The target is the retrotransposon gag domain-containing protein from Colocasia esculenta.

Target sequence: MQTQAHTQAALQAQLEAQAQVPVPQAQDHGRPSIMERFKRMSPPSFKGESDPLLAESWMREIEKIFRAIRCTEDDKVTLATYMLQERADVWWSSLLRTRFEDGAVKVGWDEFVRLFRAKFVPEHIQDKMEQESLS

Starting minibinder: TLLQRVDDLDQALLQLEEVPSAEAQRAREAGDRAAERRVRRYVRIAAYQIRIQLRLAREALENGNPESALEVIQVAASRLDAVERSVNQ

Structure prediction before any mutation:
Amino acid sequence: MQTQAHTQAALQAQLEAQAQVPVPQAQDHGRPSIMERFKRMSPPSFKGESDPLLAESWMREIEKIFRAIRCTEDDKVTLATYMLQERADVWWSSLLRTRFEDGAVKVGWDEFVRLFRAKFVPEHIQDKMEQESLS
Amino acid sequence: TLLQRVDDLDQALLQLEEVPSAEAQRAREAGDRAAERRVRRYVRIAAYQIRIQLRLAREALENGNPESALEVIQVAASRLDAVERSVNQ
């Protein structure tokens, strides 16, 4: 049965019906949202690969994009975790179930980076990368 | 409409946060207060993250980018469904 595909097809048909209205809009000069600006930068996904250099490269590319689009702190974790797939998505969901203490609802970017590196980037590689960023 | 889909997901998030999950209820019945707190915290944090995604979808709609909004809505819906399944087994 294709129940899930049927539901997604219905959503796309509604989108296409709405998009067929021929309305001259300020689309050439409209202000794109933060998600649109983020997606336009072609952010990499991360699938939880075992190579720590891929994990560190992903994180640094995401941070470069955040600087380029002037991302506010409130959006960083959501935008980054939007790009997590496969084992990385599972890792993040599992972490949310087990790690965070009472009272804290918001996960800050610095805390996300620390947890991400603890999982995917061995300590000696972290030390080397920090030394290079200081120079 | 896409906006109606966002509103429906917002309502589902409110229900997820207000109604005790089956896992939370089982932990409470077992007297396992630590497990109950962990499940309720998981729900709060996951709902917070999904709510931000819905805000971003609304922003895309306001800017005339319904295709971008649809992609975000689909991810949010999938993640909400995963949370509901995880805590209501």

All structures and binding outcomes here are computed predictions, not measurements.

## Candidate 1

In silico, the E71I variant's affinity declines relative to the starting design. E71, on binder helix 4, forms a salt bridge with target K39. Isoleucine offers that lysine neither charge nor a hydrogen bond, which may be why no reliable pose emerges.

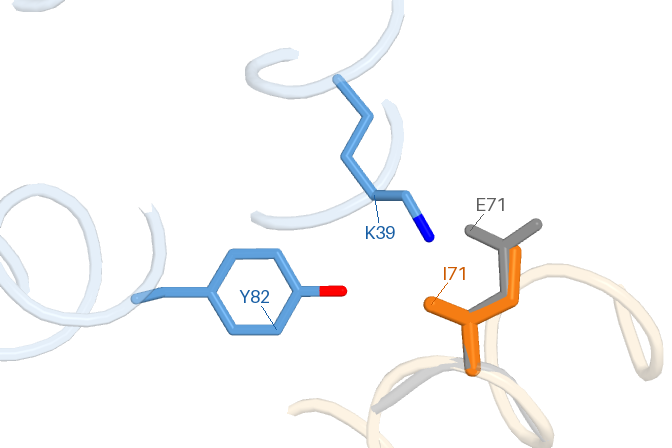
E71I overlaid on the earlier pose near target K39 and Y82, with the old side chain gray, the new orange and target residues blue. The close-ups each come from a single predicted structure, whose polar contacts are dashed; some don't hold up in repeat predictions, and the text doesn't count them.

## Candidate 2

Here I52R/L56F is examined, on helix 3, and predicted binding is greatly enhanced. I52 simply packed against target T78. Arginine hydrogen-bonds to T78 and the D74 backbone and pairs with D75, while binder R55 loses its own bridge to D75. F56 keeps the leucine's contacts with target I34 and M35 and extends to T78 and L79.

Charge pairing and fuller hydrophobic packing probably both help, though their shares can't be separated. This becomes the best design so far.

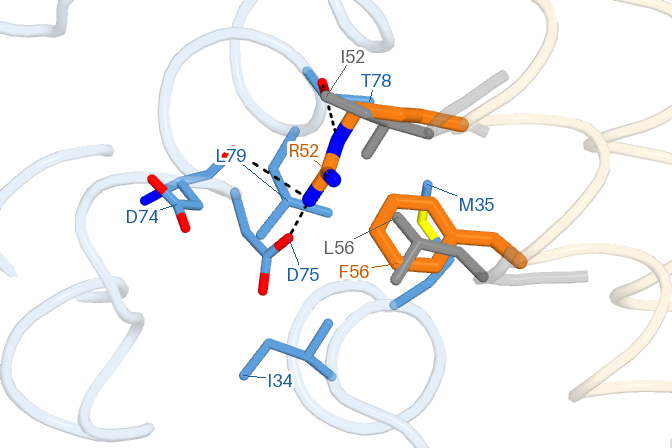
I52R/L56F with target I34, M35, D74, D75, T78 and L79.

## Candidate 3

Introducing Y42Q/E71I sharply decreases predicted affinity and leaves no dependable pose. Besides removing the bridge to target K39 again, it takes away a helix 3 ring that lay against target L96 and R97, a surface glutamine would likely cover poorly.

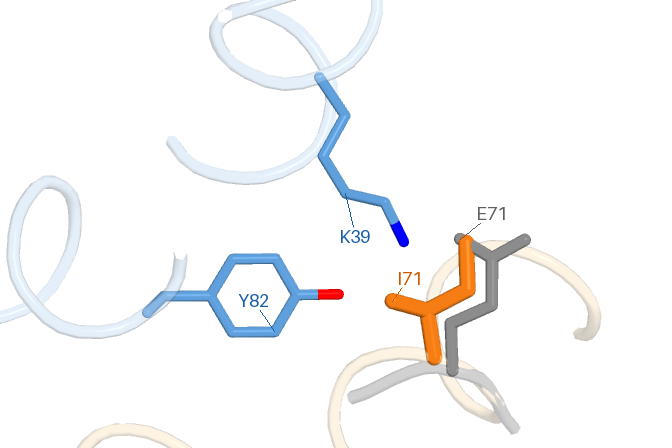
E71I overlaid on the earlier pose near target K39 and Y82.

## Candidate 4

With S68K, the binder may well bind far less avidly. S68, on helix 4, hydrogen-bonds to target K39 through both backbone and side chain. The variant can't be placed with confidence, plausibly because a lysine here crowds and repels K39.

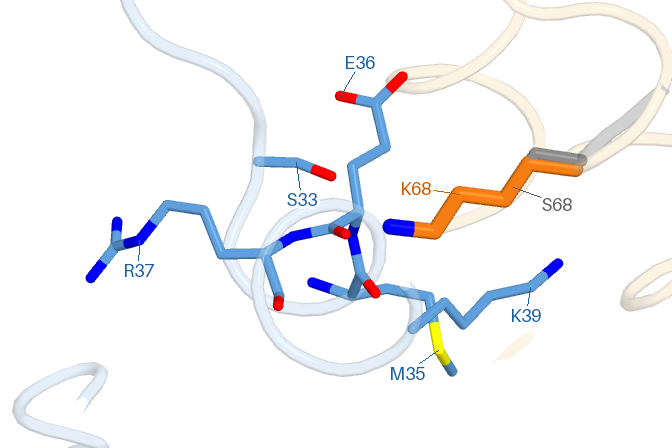
S68K overlaid on the earlier pose near target S33, M35, E36, R37 and K39.

## Candidate 5

The computed affinity of E23Q/R37K/R44K falls below that of the best design so far. On helix 2, the salt bridge from E23 to target R97 becomes a neutral hydrogen bond. On helix 3, K37 still pairs with target D102, and K44 packs against target V105, which the arginine only grazed. The lost charge pair is a likely cost, but it isn't isolated.

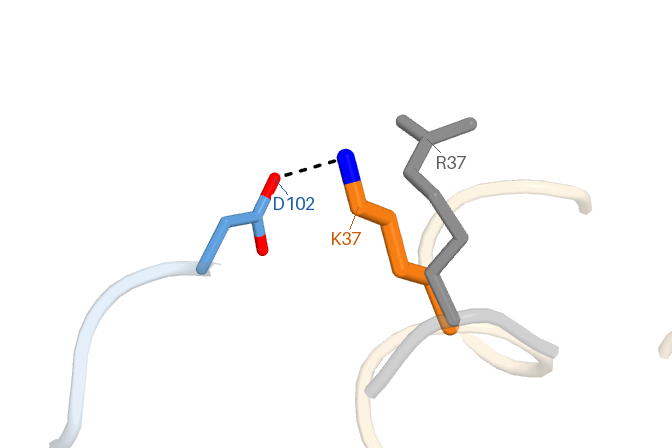
R37K with target D102.

## Candidate 6

For R41M/R52L/E71L, modelled binding is greatly diminished, with no trustworthy pose. Three charged side chains turn hydrophobic, giving up R41's hydrogen bond to the target F100 backbone, R52's network with D74, D75 and T78, and E71's bridge to K39. Those polar target groups are presumably left without partners.

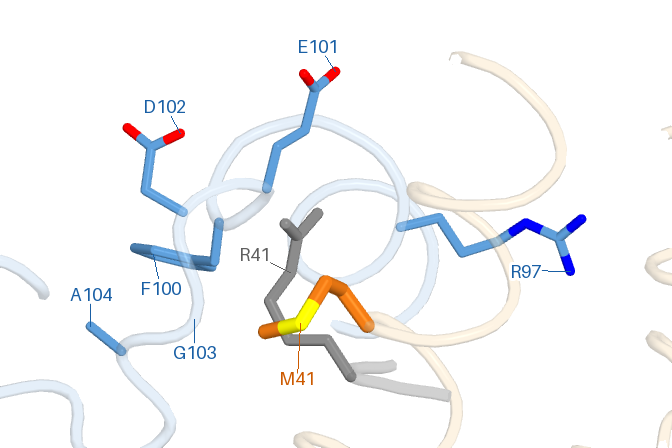
R41M beside target R97 and F100 through A104.

## Candidate 7

Introducing L2N/Q53I increases predicted affinity, and both substitutions are carried forward. Position 2, on helix 1, makes no lasting target contact either way. Q53, on helix 3, only brushed target T78 and Y82, whereas isoleucine packs against Y82, and binder R79 gains a hydrogen bond to that tyrosine's backbone. A nonpolar partner for the ring seems the likelier source of the gain.

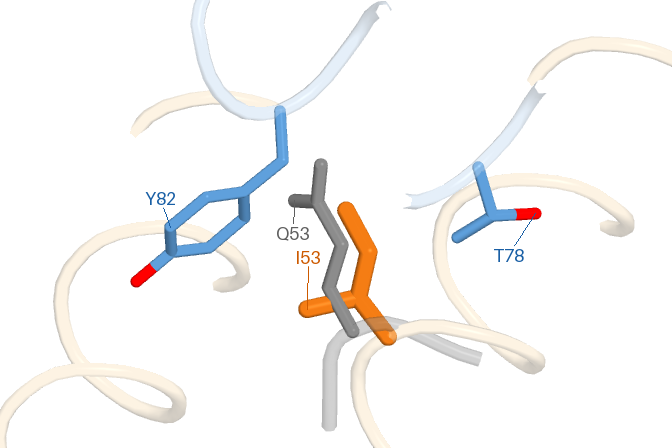
Q53I with target T78 and Y82.

## Candidate 8

With R52T/E71S, the binder is expected to bind about as before. T52 trades the arginine's polar network for packing on target T78, and S71 holds target K39 by a hydrogen bond. Binder R41 and Y48 pick up packing on target F100 and K106, perhaps compensating. Neither charge appears indispensable, but the pair isn't kept.

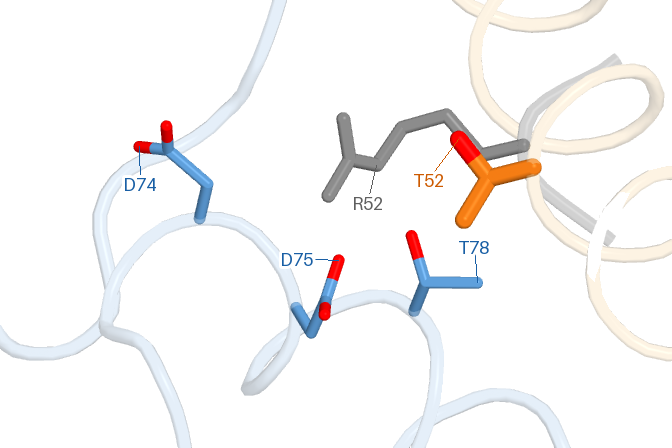
R52T with target D74, D75 and T78.

## Candidate 9

In silico, E23R/R38H/V75T falls far below the best design so far. The salt bridges from E23 to target R97 and from R38 to target E101 both disappear, as does binder S86's hydrogen bond to R97. T75 still packs on target Y82, so suspicion falls mainly on the lost polar contacts.

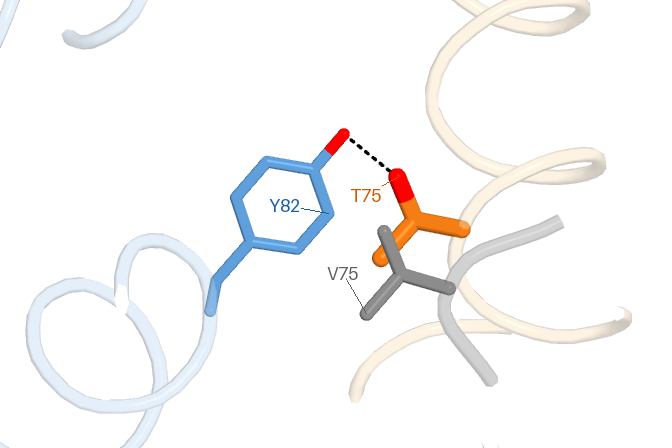
V75T with target Y82.

## Candidate 10

Next is A60F, on helix 3, which enhances predicted binding and is carried forward. The alanine scarcely reached target E36, while the ring packs against M35, E36 and K39. The pose shifts, and binder N63 loses its hydrogen bond to the target R31 backbone. Covering the methionine and the aliphatic stems of the charged residues apparently outweighs that loss.

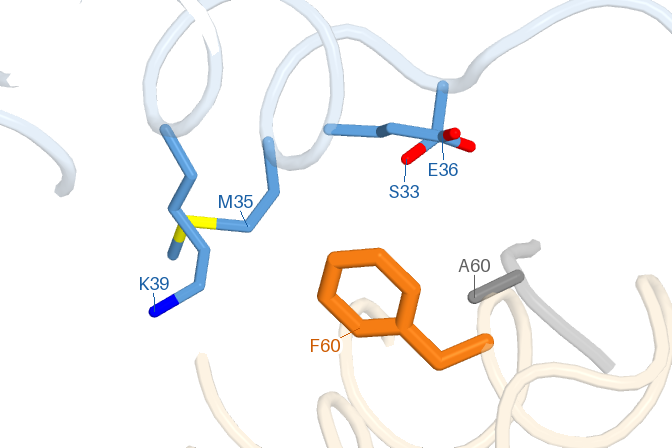
A60F with target S33, M35, E36 and K39.

## Candidate 11

Introducing E23Q/E59R greatly decreases computed affinity. E23 had paired with target R97, and E59, on helix 3, had rested on target S33. The binder now docks differently, with Q23 making no stable contact and R59 only skimming target T78, T81 and L96. The added positive charge may disfavor the old pose, but neither substitution can be singled out.

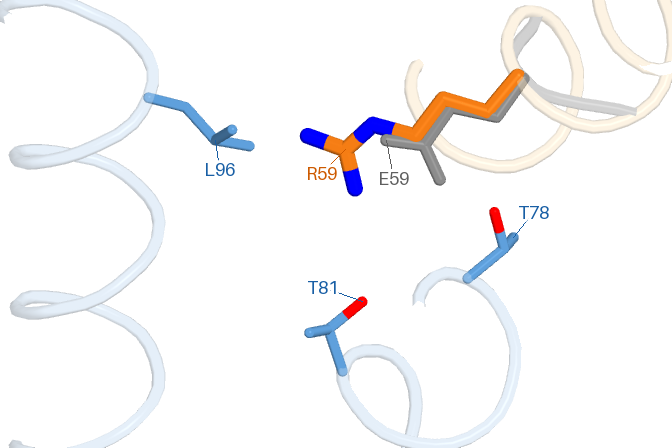
E59R near target T78, T81 and L96, with the earlier binder overlaid on the new pose.

## Candidate 12

With A24V/I45Y/Q49I, the model suggests less avid binding, in a shifted pose. Position 24 stays clear of the target. On helix 3, Y45 keeps the isoleucine's packing on target L96 and F100 and adds K106. Q49, however, loses its hydrogen bond to target W92, and I49 hardly reaches T78. Removing that polar side chain may be the cost.

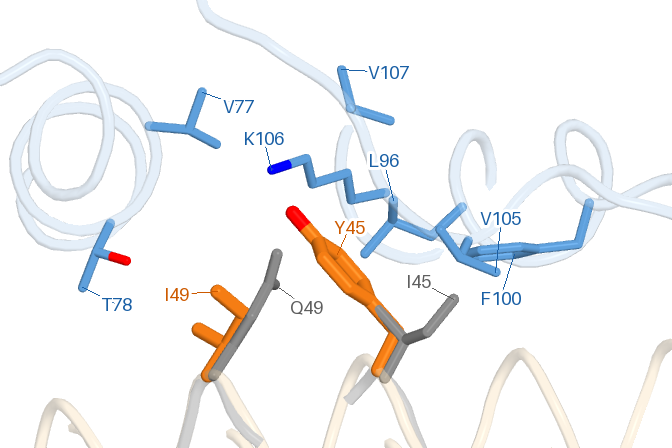
I45Y/Q49I near target V77, T78, L96, F100 and V105 through V107, with the earlier binder overlaid on the new pose.

## Candidate 13

The R52M/I53V/F56P variant's predicted affinity declines. M52 gives up the polar network and only grazes target T78, while V53 stays on Y82. Of the target patch under F56, formed by I34, M35, T78 and L79, proline retains just M35. It may also distort helix 3, and the pose does shift.

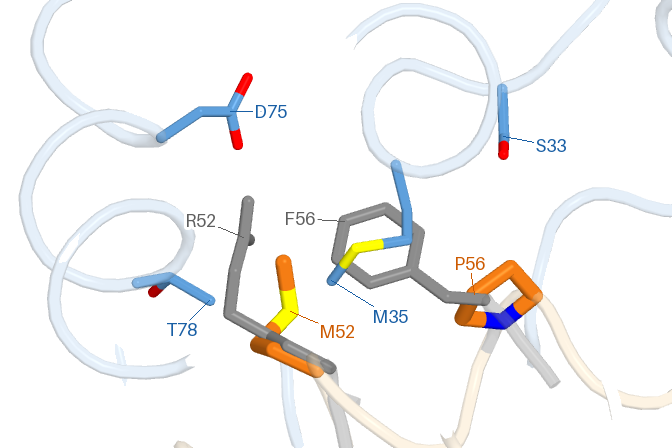
R52M/F56P near target S33, M35, D75 and T78, with the earlier binder overlaid on the new pose.

## Candidate 14

When E23G/R52Y is examined, modelled binding is much diminished. Glycine abandons target R97 and may loosen helix 2. Y52 still hydrogen-bonds to target D75 and the D74 backbone and packs on T78, but carries no charge. As the pose shifts, binder Q49 loses target W92 and F56 loses T78. Since threonine was tolerated at 52 alongside E71S, the tyrosine's bulk or the loss of E23 may matter more than the missing arginine.

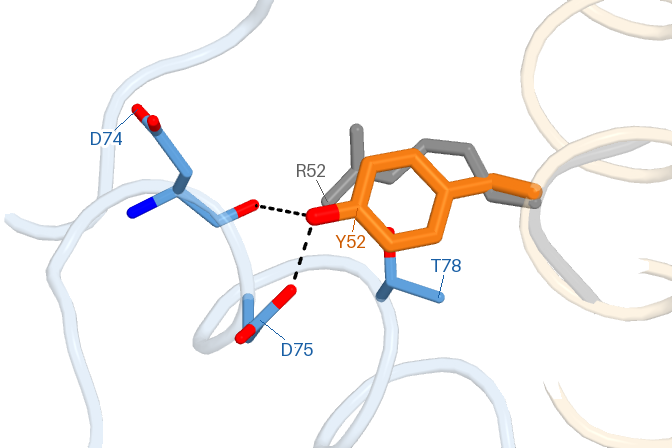
R52Y with target D74, D75 and T78.

## Candidate 15

Introducing A22G/I45Y/V72P increases predicted affinity, giving a new best design so far. Position 22 has no steady target contact, and P72, on helix 4, packs on target Y82 as the valine did. Y45 again adds target K106 to its packing on L96 and F100, and this time hydrogen-bonds to the V107 backbone. In the shifted pose, binder R38 gains a hydrogen bond to the target E101 backbone, while R41, Q49 and R52 lose theirs to F100, W92 and D74.

The tyrosine is an appealing explanation, but it also appeared in the less favorable candidate 12, so its context evidently matters.

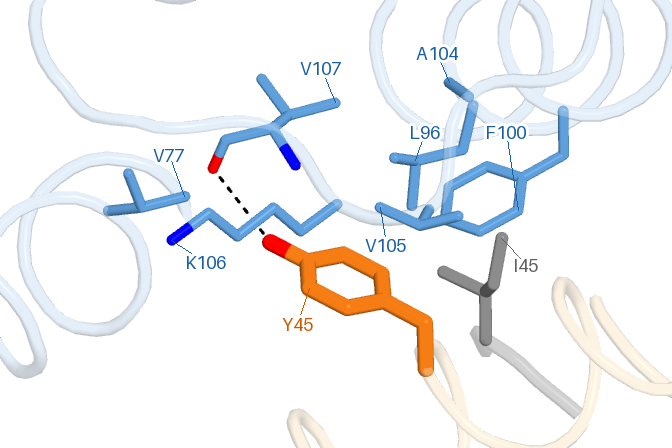
I45Y with target V77, L96, F100 and A104 through V107.

## Candidate 16

With Q49K/F60R/E71K, the binder is predicted to bind far less avidly and finds no convincing pose. Q49 had been hydrogen-bonding to target T78, F60 covering M35 and E36, and E71 engaging K39 and Y82. All become cationic, and lysine at 71 would probably repel K39.

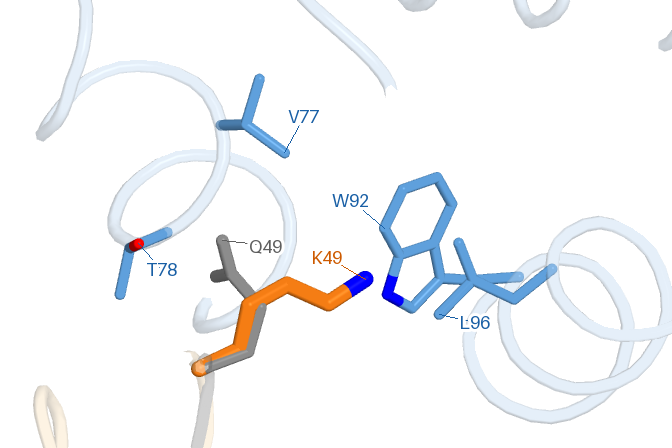
Q49K overlaid on the earlier pose near target V77, T78, W92 and L96.

## Candidate 17

In silico, the affinity of F56Q/E59D/A82V drops steeply, again without a reliable pose. Glutamine replaces the ring on target I34, M35 and L79, aspartate shortens the side chain that hydrogen-bonded to S33, and valine adds bulk on helix 4 where alanine just reached target S93. Losing the hydrophobic anchor is the likeliest cause, though it isn't tested alone.

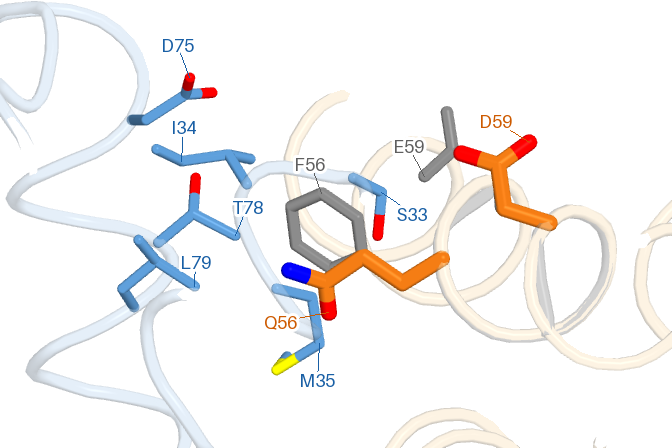
F56Q/E59D overlaid on the earlier pose near target S33, I34, M35, D75, T78 and L79.

## What the predictions favor

The best design overall is candidate 15, carrying L2N/A22G/I45Y/I52R/Q53I/L56F/A60F/V72P. It has a confidently modelled interface and is predicted to bind far better than the start.

Final sequence: TNLQRVDDLDQALLQLEEVPSGEAQRAREAGDRAAERRVRRYVRYAAYQIRRILRFAREFLENGNPESALEPIQVAASRLDAVERSVNQ

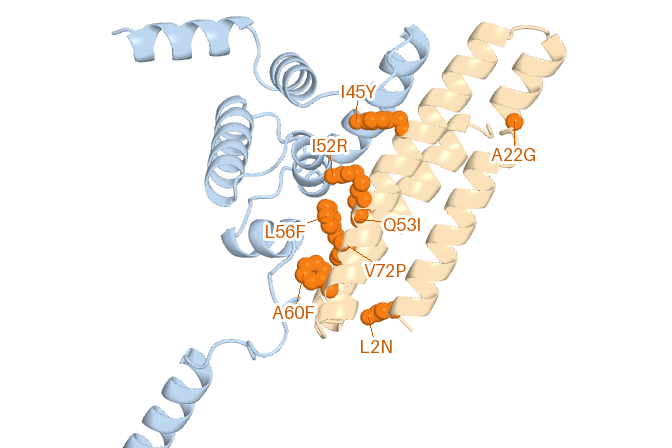
The whole final complex, with the target pale blue, the binder pale orange and side chains that differ from the start as orange spheres.

The predictions favor generous hydrophobic packing from binder helix 3. That means aromatic rings at 56 and 60 over target I34, M35, L79 and E36, and Y42 and a large side chain at 45 over L96 and F100. Target Y82 takes nonpolar partners at binder positions 53, 72 and 75.

Around this packing, they favor matched polar groups. Binder E23 and S86 hold target R97, R38 meets E101, Q49 meets T78, E59 meets S33, and R79 pairs with D89. Arginine at 52 suits target D75, and glutamate at 71 suits K39, although threonine and serine together do about as well.

The clearest things to avoid, each seen in a single substitution, are isoleucine at 71 and lysine at 68, both facing target K39. Combined substitutions also argue, less directly, against replacing E23, removing the rings at 42, 56 or 60, or making several polar contacts hydrophobic at once.